Editing a nanobody against a Rickettsia TfoX/Sxy family protein

A tryptophan set in a strand, with a proline and a helix-borne tyrosine nearby, marked the site addressed on this target, a TfoX/Sxy family protein from Rickettsia, or possibly one domain of it. All structures were modeled, and every effect on binding was an estimate that no experiment had checked.

Target sequence: MFGGYGIYKGGVMIGIIKSNELYFKSDLSTYEYFQSFGSEPFVYQSKGKLVTLSYWKVLSEIMEDQELLGKWFKLALNAAINSQKKK

Starting nanobody: EVQLVESGGGVVQPGGSLRLSCAASGSIFSRSNMAWYRQAPGKQRELVALIRRGGSTNSADSVKGRFTISRVNAKDTVYLQMNSLRPEDTALYYCYMLFYSSSALEAYWGQGTLVTVSS

The predicted pose of the binder on its target:
């Protein structure tokens, strides 16, 4: 367990909350967009190893900008939906 | 195992220049996005500059026009040229590598190199 709580929309996990930080899901088509803001992916320790998940910290400047937050949310939702379809 | 080794930090006067280097081990450098982050005492770590595997770059507004990120894939090395240094640039500078494989991310951090800007 990564030590946080999952956030769901329509039955798909779109984000993580841990330590009062929100993280939104990315996929291959979106991770560079999130990285370009200076965000970092979620990392947790499992059995002595660091595991990186494709969920990106929603920075305070994003949280304070409703248009950007909405865009990040939509990208996270699409990434979560697409992740389920690829299986 | 990937390792990142930074070098080039030091003490410099305001207005001076430094060039940081980060050498990567392993075989994934050319397929990875590289970045420099910094952390001043008591502050959160922040992105300084990013260079993608295709060569495109982004820089934080606070360093635009002063810092330039570059990479040489043949040497598995990313650089940060820092010009017109200010005391507020004082920080521990970290090399960062992000590699996307299939649907999994792999992120690697260097140990950091200290830059001190003071008279």
């Amino acid at each position: 367990m990564f030590g946080g709580y999952g956030i769901y929309k329509g039955g798909v996990m779109i984000g993580i909350i841990k330590s009062n930080e929100l993280y939104f899901k990315s996929d291959l088509s979106t991770y560079e967009y999130f990285q370009s803001f200076g965000s970092e992916p979620f990392v947790y320790q499992s059995k002595g190893k660091l595991v990186t998940l494709s969920y990106w910290k929603v920075l305070s400047e994003i949280m304070e900008d409703q248009e950007l937050l909405g865009k990040w949310f939509k990208l996270a939702l699409n990434a979560a939906i697409n992740s389920q379809k690829k299986k | 195992e990937v390792q990142l080794v930074e070098s080039g930090g030091g003490v410099v006067q305001p207005g001076g220049s430094l060039r940081l280097s980060c050498a990567a081990s392993g075989s994934i450098f050319s397929r990875s996005n590289m970045a420099w982050y910094r952390q001043a005492p008591g502050k959160q770590r922040e992105l300084v500059a990013l260079i993608r595997r295709g060569g495109s770059t982004n820089s934080a507004d606070s360093v635009k026009g002063r810092f330039t990120i570059s990479r040489v894939n043949a040497k598995d090395t990313v650089y940060l040229q820092m010009n017109s240094l200010r005391p507020e640039d004082t920080a521990l500078y970290y090399c960062y590598m992000l590699f996307y494989s299939s649907s999994a991310l792999e992120a690697y951090w260097g140990q950091g190199t200290l830059v001190t800007v003071s008279s």

Residues were numbered sequentially along each chain, without an antibody numbering scheme. At the start, the nanobody's CDR3 loop lay against the target's Leu28, Tyr31, Pro41 and Trp56. CDR1 and CDR2 met the helix carrying Glu32 and Gln35, while the framework met the loop from Gly38 to Glu40. Each mutant was made from the best design so far and compared with it.

Mutant 1. The first edit was Phe99 to Tyr, at a CDR3 position with no lasting hold on the target. Predicted binding was essentially unchanged, and the starting design stayed. The added hydroxyl found no target partner. Elsewhere, the binder's Leu50 gained contact with the target's Ser36, while its Tyr100 lost a hydrogen bond to the backbone of target Leu28.

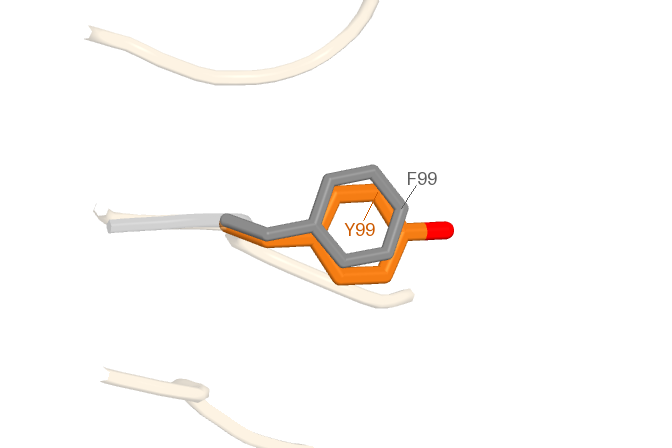
Phe99 to Tyr, with no target residue close enough to draw; in close-ups, old side chains are gray, new ones orange and target residues blue. In every panel, a dashed line is a polar contact in that particular model; some don't hold up in repeat predictions, and the text doesn't count them.

Mutant 2. Two CDR3 edits came together, Leu98 to Ala and Tyr100 to Trp. Leu98 had rested against the target's Tyr31 and Trp56, and Tyr100 against Asp27, Leu28 and Tyr31. Predicted binding was much weaker, and the model found no reliable placement. Alanine may have left a gap, or tryptophan may have crowded its neighbors; the pairing hid which mattered.

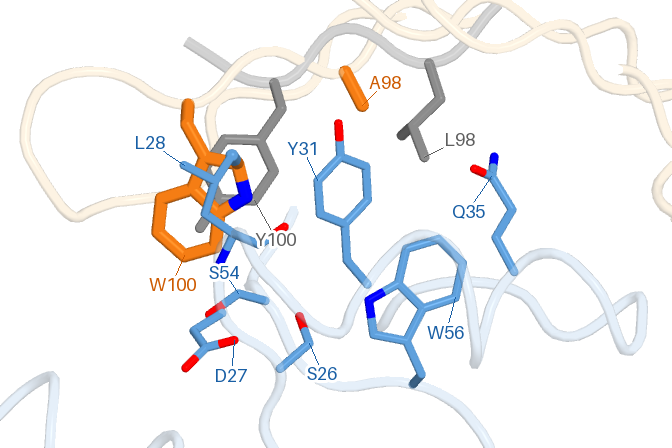
Leu98 to Ala and Tyr100 to Trp, with target residues including Leu28, Tyr31 and Trp56.

Mutant 3. Leu105 to Tyr changed a CDR3 side chain nestled among the target's Pro41, Thr52, Ser54 and Trp56. This mutant came out far behind in the prediction, with its position on the target uncertain. A long, flat ring probably could not fit the space that had suited leucine.

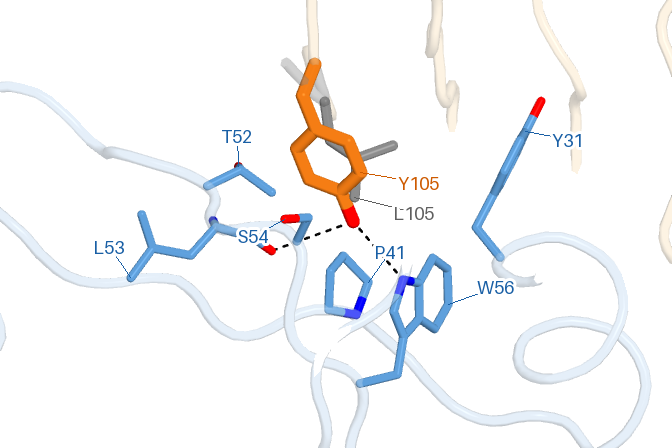
Leu105 to Tyr, with target Tyr31, Pro41, Thr52, Ser54 and Trp56.

Mutant 4. Ala107, a CDR3 residue that only grazed the target's Thr52, was changed to Pro. The edit was predicted to be strongly deleterious, and no dependable complex emerged. Proline restricts the backbone and lacks an amide hydrogen, either of which could have disturbed the loop beside the target's strand.

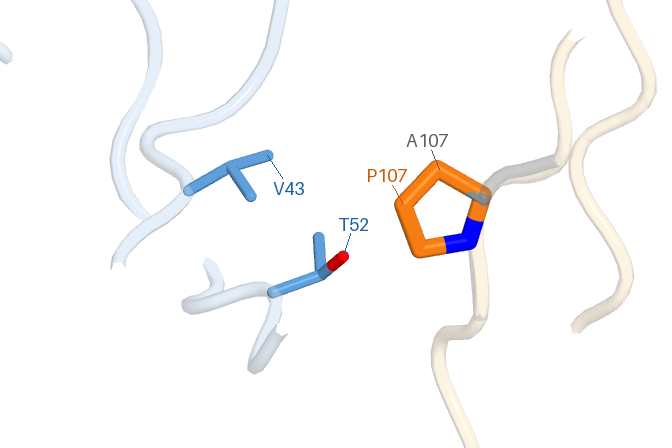
Ala107 to Pro, laid onto the earlier pose, with target Val43 and Thr52.

Mutant 5. Tyr100 to Thr was paired with Leu105 to Val, in CDR3. The tyrosine had covered the target's Asp27, Leu28 and Tyr31, and the leucine had met Pro41, Thr52, Ser54 and Trp56. By the model, the mutant was far less likely to bind, and its placement was unresolved. Both replacements were shorter, so lost packing was plausible at either position.

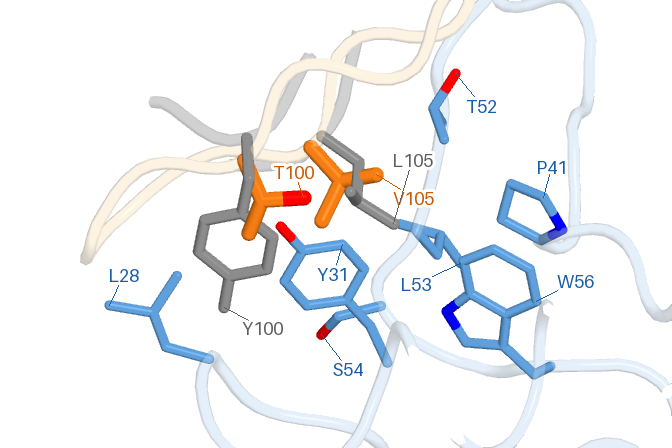
Tyr100 to Thr and Leu105 to Val, with target residues including Leu28, Tyr31, Pro41 and Trp56.

Mutant 6. Asn58 to Tyr in CDR2 accompanied Leu98 to Ile in CDR3. Asn58 had brushed the target's Ser36, while Leu98 had leaned on Tyr31 and Trp56. Predicted binding was reduced, without a trustworthy pose to inspect. Either the bulky new ring or isoleucine's branch near the backbone might have fitted poorly.

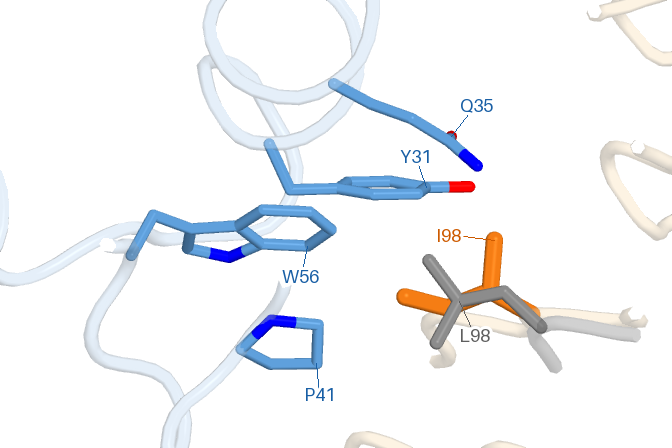
Leu98 to Ile, with target Tyr31, Gln35, Pro41 and Trp56.

Mutant 7. The edits were Arg52 to Lys in CDR2 and Tyr96 to Ala in CDR3. Both old residues had made only glancing contact, the arginine with the target's Glu32 and Ser36, the tyrosine with Gln35 and Pro41. The pair came out behind in the prediction, with no settled complex. Such light contacts did little to explain the loss.

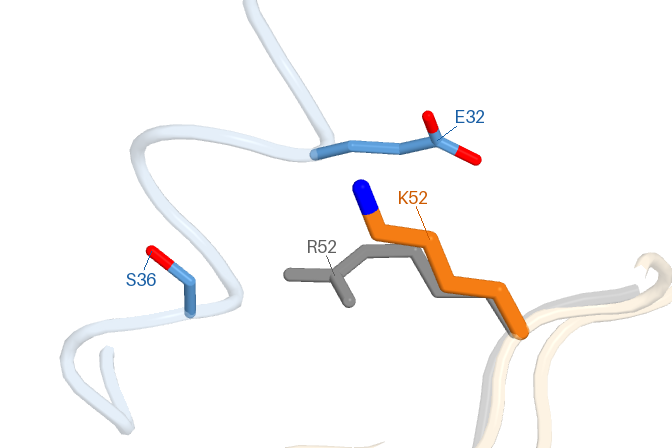
Arg52 to Lys, laid onto the earlier pose, with target Glu32 and Ser36.

Mutant 8. Tyr96, at the fringe of the target's Gln35 and Pro41, was next changed alone, to Asp. Predicted binding was weaker, and the nanobody could not be placed with confidence. Losing the ring may have cost support at the base of CDR3, and a negative charge may have been unwelcome near the target's Glu40.

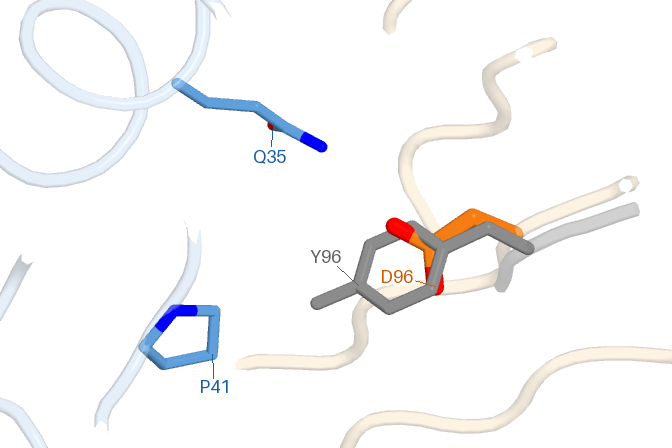
Tyr96 to Asp, with target Gln35 and Pro41.

Mutant 9. Phe99 to Tyr returned alongside Glu106 to Arg; neither CDR3 residue had held a steady target contact. Predicted binding was stronger, and this became the best design so far, carrying both edits forward. Tyr99 still had no partner, and Arg106 just reached the target's Thr52. The binder's Tyr100 lost its hydrogen bond to Leu28, and its Leu105 lost contact with Trp56. Since Tyr99 alone had been neutral, the charge reversal was the likelier cause, though the contacts did not explain the gain.

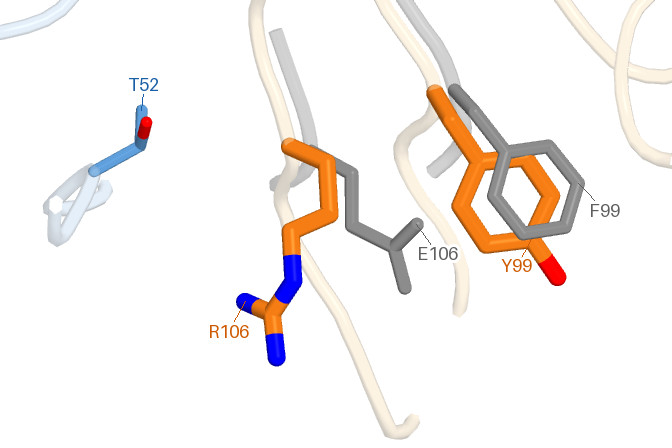
Glu106 to Arg and Phe99 to Tyr, with target Thr52.

Mutant 10. Asn33 to Val altered a CDR1 residue that had hydrogen bonded to the target's Glu32 and Gln35. The prediction put this mutant far behind and offered no credible pose. Valine is similar in size but has no side-chain donor or acceptor, so it probably left those polar helix residues unpartnered.

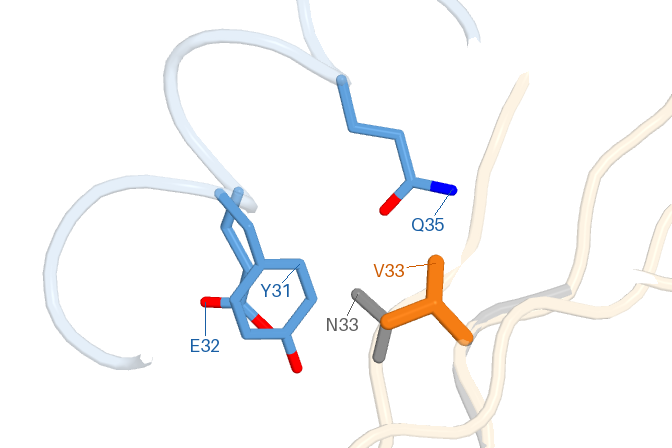
Asn33 to Val, laid onto the earlier pose, with target Tyr31, Glu32 and Gln35.

Mutant 11. Leu98, still lying against the target's Tyr31 and Trp56, was changed to Asp. Predicted binding was sharply reduced, and the modeled arrangement was unreliable. Burying a carboxylate against aromatic rings would strip away its water with little in return, a likely reason for the drop.

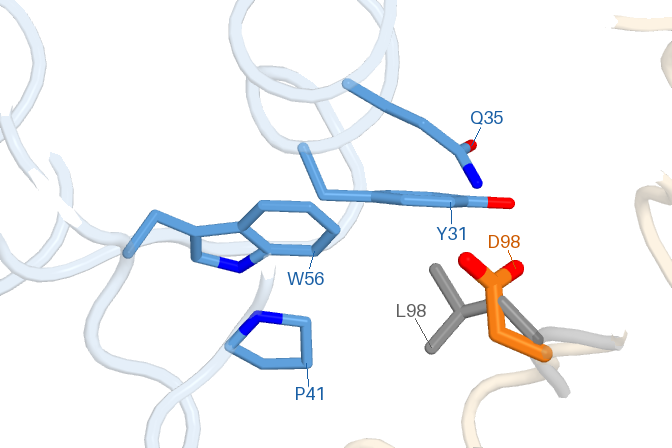
Leu98 to Asp, laid onto the earlier pose, with target Tyr31, Gln35, Pro41 and Trp56.

Mutant 12. Ser103 to Thr added a methyl group at a CDR3 position with no persistent target contact. The edit was predicted to be beneficial and was kept in the new best design so far. Thr103 made no steady contact either, but the binder's Tyr96 now pressed against the target's Glu40. The effect was presumably indirect, perhaps through the shape of the loop.

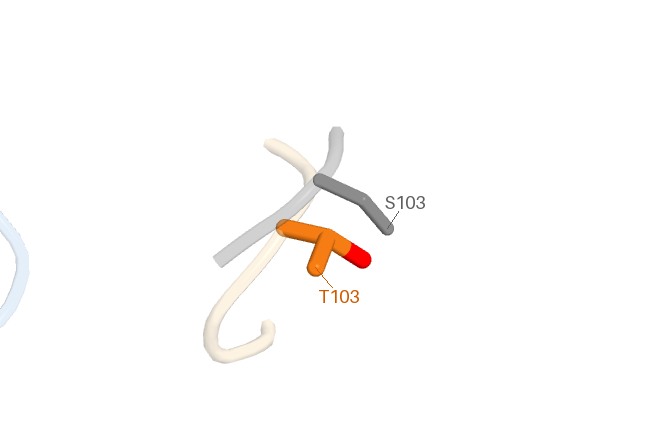
Ser103 to Thr, with no target residue close enough to draw.

Mutant 13. Arg52 to Asn was combined with Leu98 to Ile. By this stage, Arg52 formed a salt bridge with the target's Glu32, and Leu98 sat against Pro41 and Trp56. Predicted binding was far weaker, with no clear placement. Neutral asparagine could not keep the salt bridge, but isoleucine's different shape may also have contributed.

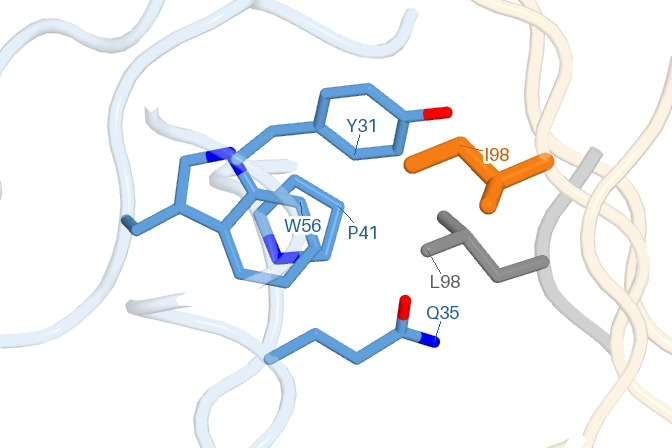
Leu98 to Ile, with target Tyr31, Gln35, Pro41 and Trp56.

Mutant 14. Arg106, in light contact with the target's Thr52, was changed to Asp. The model judged this mutant much less likely to bind and could not position it reliably. Together with the earlier gain when glutamate was replaced, this suggested that negative charge suited the position poorly, although no charged partner was evident.

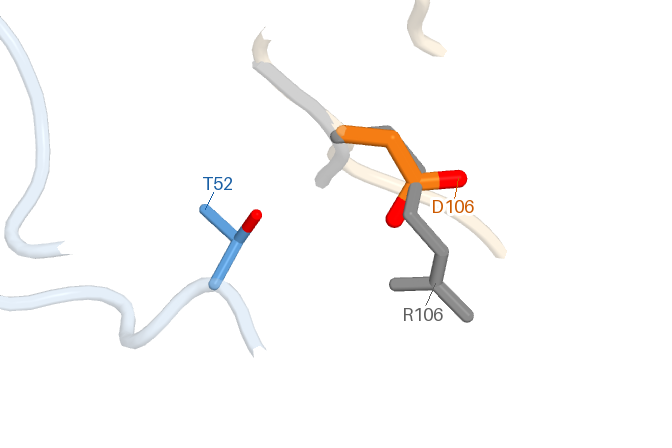
Arg106 to Asp, laid onto the earlier pose, with target Thr52.

Mutant 15. Asn58 to Tyr came with Ser102 to Phe in CDR3. Asn58 now hydrogen bonded to the backbone of the target's Ser36, and Ser102 skimmed Leu28. Together the edits were predicted to be highly deleterious, leaving the pose in doubt. Either large ring could have crowded the interface, and tyrosine may have broken the hydrogen bond.

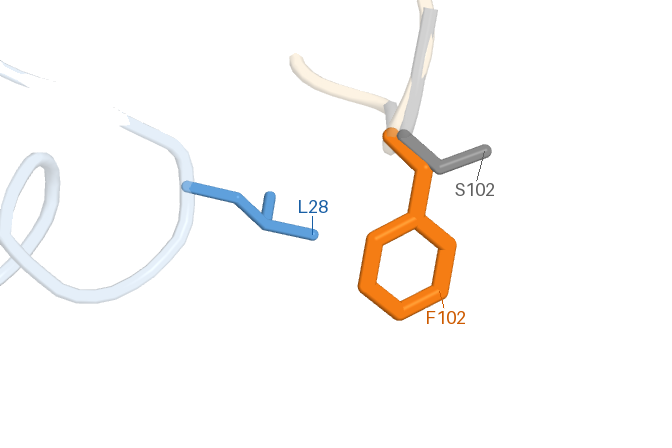
Ser102 to Phe, laid onto the earlier pose, with target Leu28.

Mutant 16. Arg52 to Lys and Arg106 to Ile replaced the binder's salt-bridge partner for target Glu32 and its slight contact with Thr52. Predicted binding was greatly reduced. The nanobody shifted, and neither new residue kept a steady contact. Its Tyr37 lost both packing and a backbone hydrogen bond with the target's Gly38, and its Tyr96 left Glu40. Lysine kept the charge but perhaps lacked arginine's reach, although the second edit could equally have been responsible.

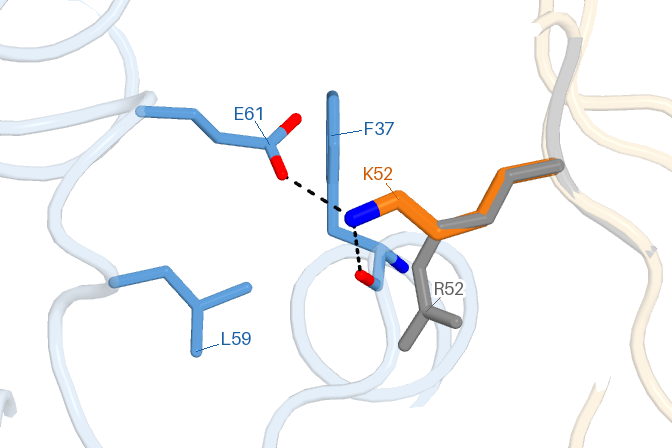
Arg52 to Lys, with the old binder laid onto the new pose and target Phe37, Leu59 and Glu61.

Mutant 17. Arg52 to Ser was joined by Ala107 to Arg. Arg52 had paired with the target's Glu32, while Ala107 now lay against Pro41 and made a backbone hydrogen bond to Thr52. The mutant came out a long way behind in the prediction, without a convincing complex. Serine gave up the charge pair and arginine may have overfilled a tight spot, but their effects could not be separated.

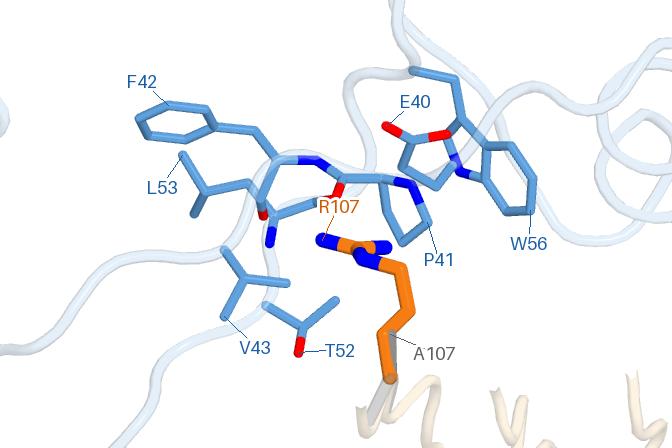
Ala107 to Arg, laid onto the earlier pose, with target residues including Glu40, Pro41, Thr52 and Trp56.

Mutant 18. Leu98 to Ser put a small polar group where leucine had contacted the target's Pro41 and Trp56. Predicted binding was much weaker, and no placement was secure. Because uncharged serine fared poorly just as aspartate had, the loss of hydrophobic bulk was the likely common cause.

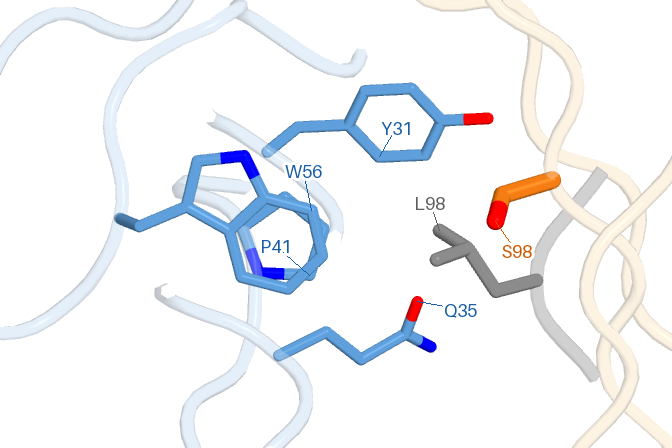
Leu98 to Ser, with target Tyr31, Gln35, Pro41 and Trp56.

The best design overall was mutant 12, carrying Phe99 to Tyr, Ser103 to Thr and Glu106 to Arg. Its predicted binding was far stronger than that of the starting nanobody, although the modeled interface was only moderately certain.

Final nanobody: EVQLVESGGGVVQPGGSLRLSCAASGSIFSRSNMAWYRQAPGKQRELVALIRRGGSTNSADSVKGRFTISRVNAKDTVYLQMNSLRPEDTALYYCYMLYYSSTALRAYWGQGTLVTVSS

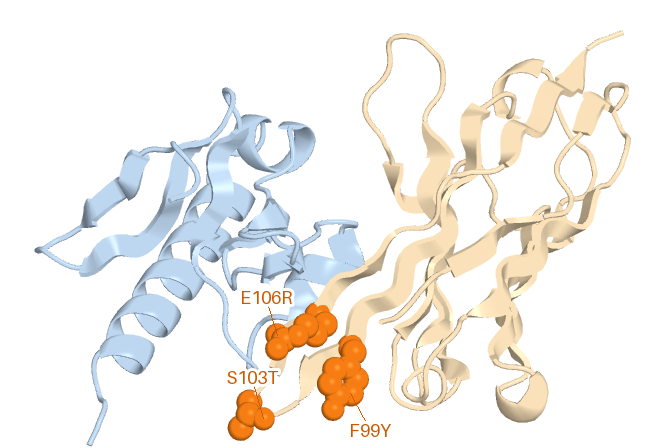
The whole final complex, with the target pale blue, the binder pale orange and side chains that differ from the start as orange spheres.

For this target, the predictions favored leucines at binder positions 98 and 105, over the patch formed by the target's Tyr31, Pro41, Thr52, Ser54 and Trp56. Polar residues at 98 and a tyrosine at 105 were disfavored. Along the target's helix, they favored a hydrogen-bonding side chain at 33 for Glu32 and Gln35. Arg52 paired with Glu32, Asn58 bonded to Ser36, and Tyr100 covered Leu28 and Tyr31; all three seemed worth keeping, though they were only ever edited in pairs.

The target's Gly38 to Glu40 loop was held by the binder's Tyr37, Leu47, Trp109 and a salt bridge from Arg45, none of them edited, together with Tyr96. The predictions favored keeping a small residue at 107, with its backbone free to bond to the target's Thr52, and avoiding proline there and acidic side chains at 96 and 106. The predicted gains came at the margins of CDR3, with Thr103 and probably Arg106, while the central contact residues stayed as they were.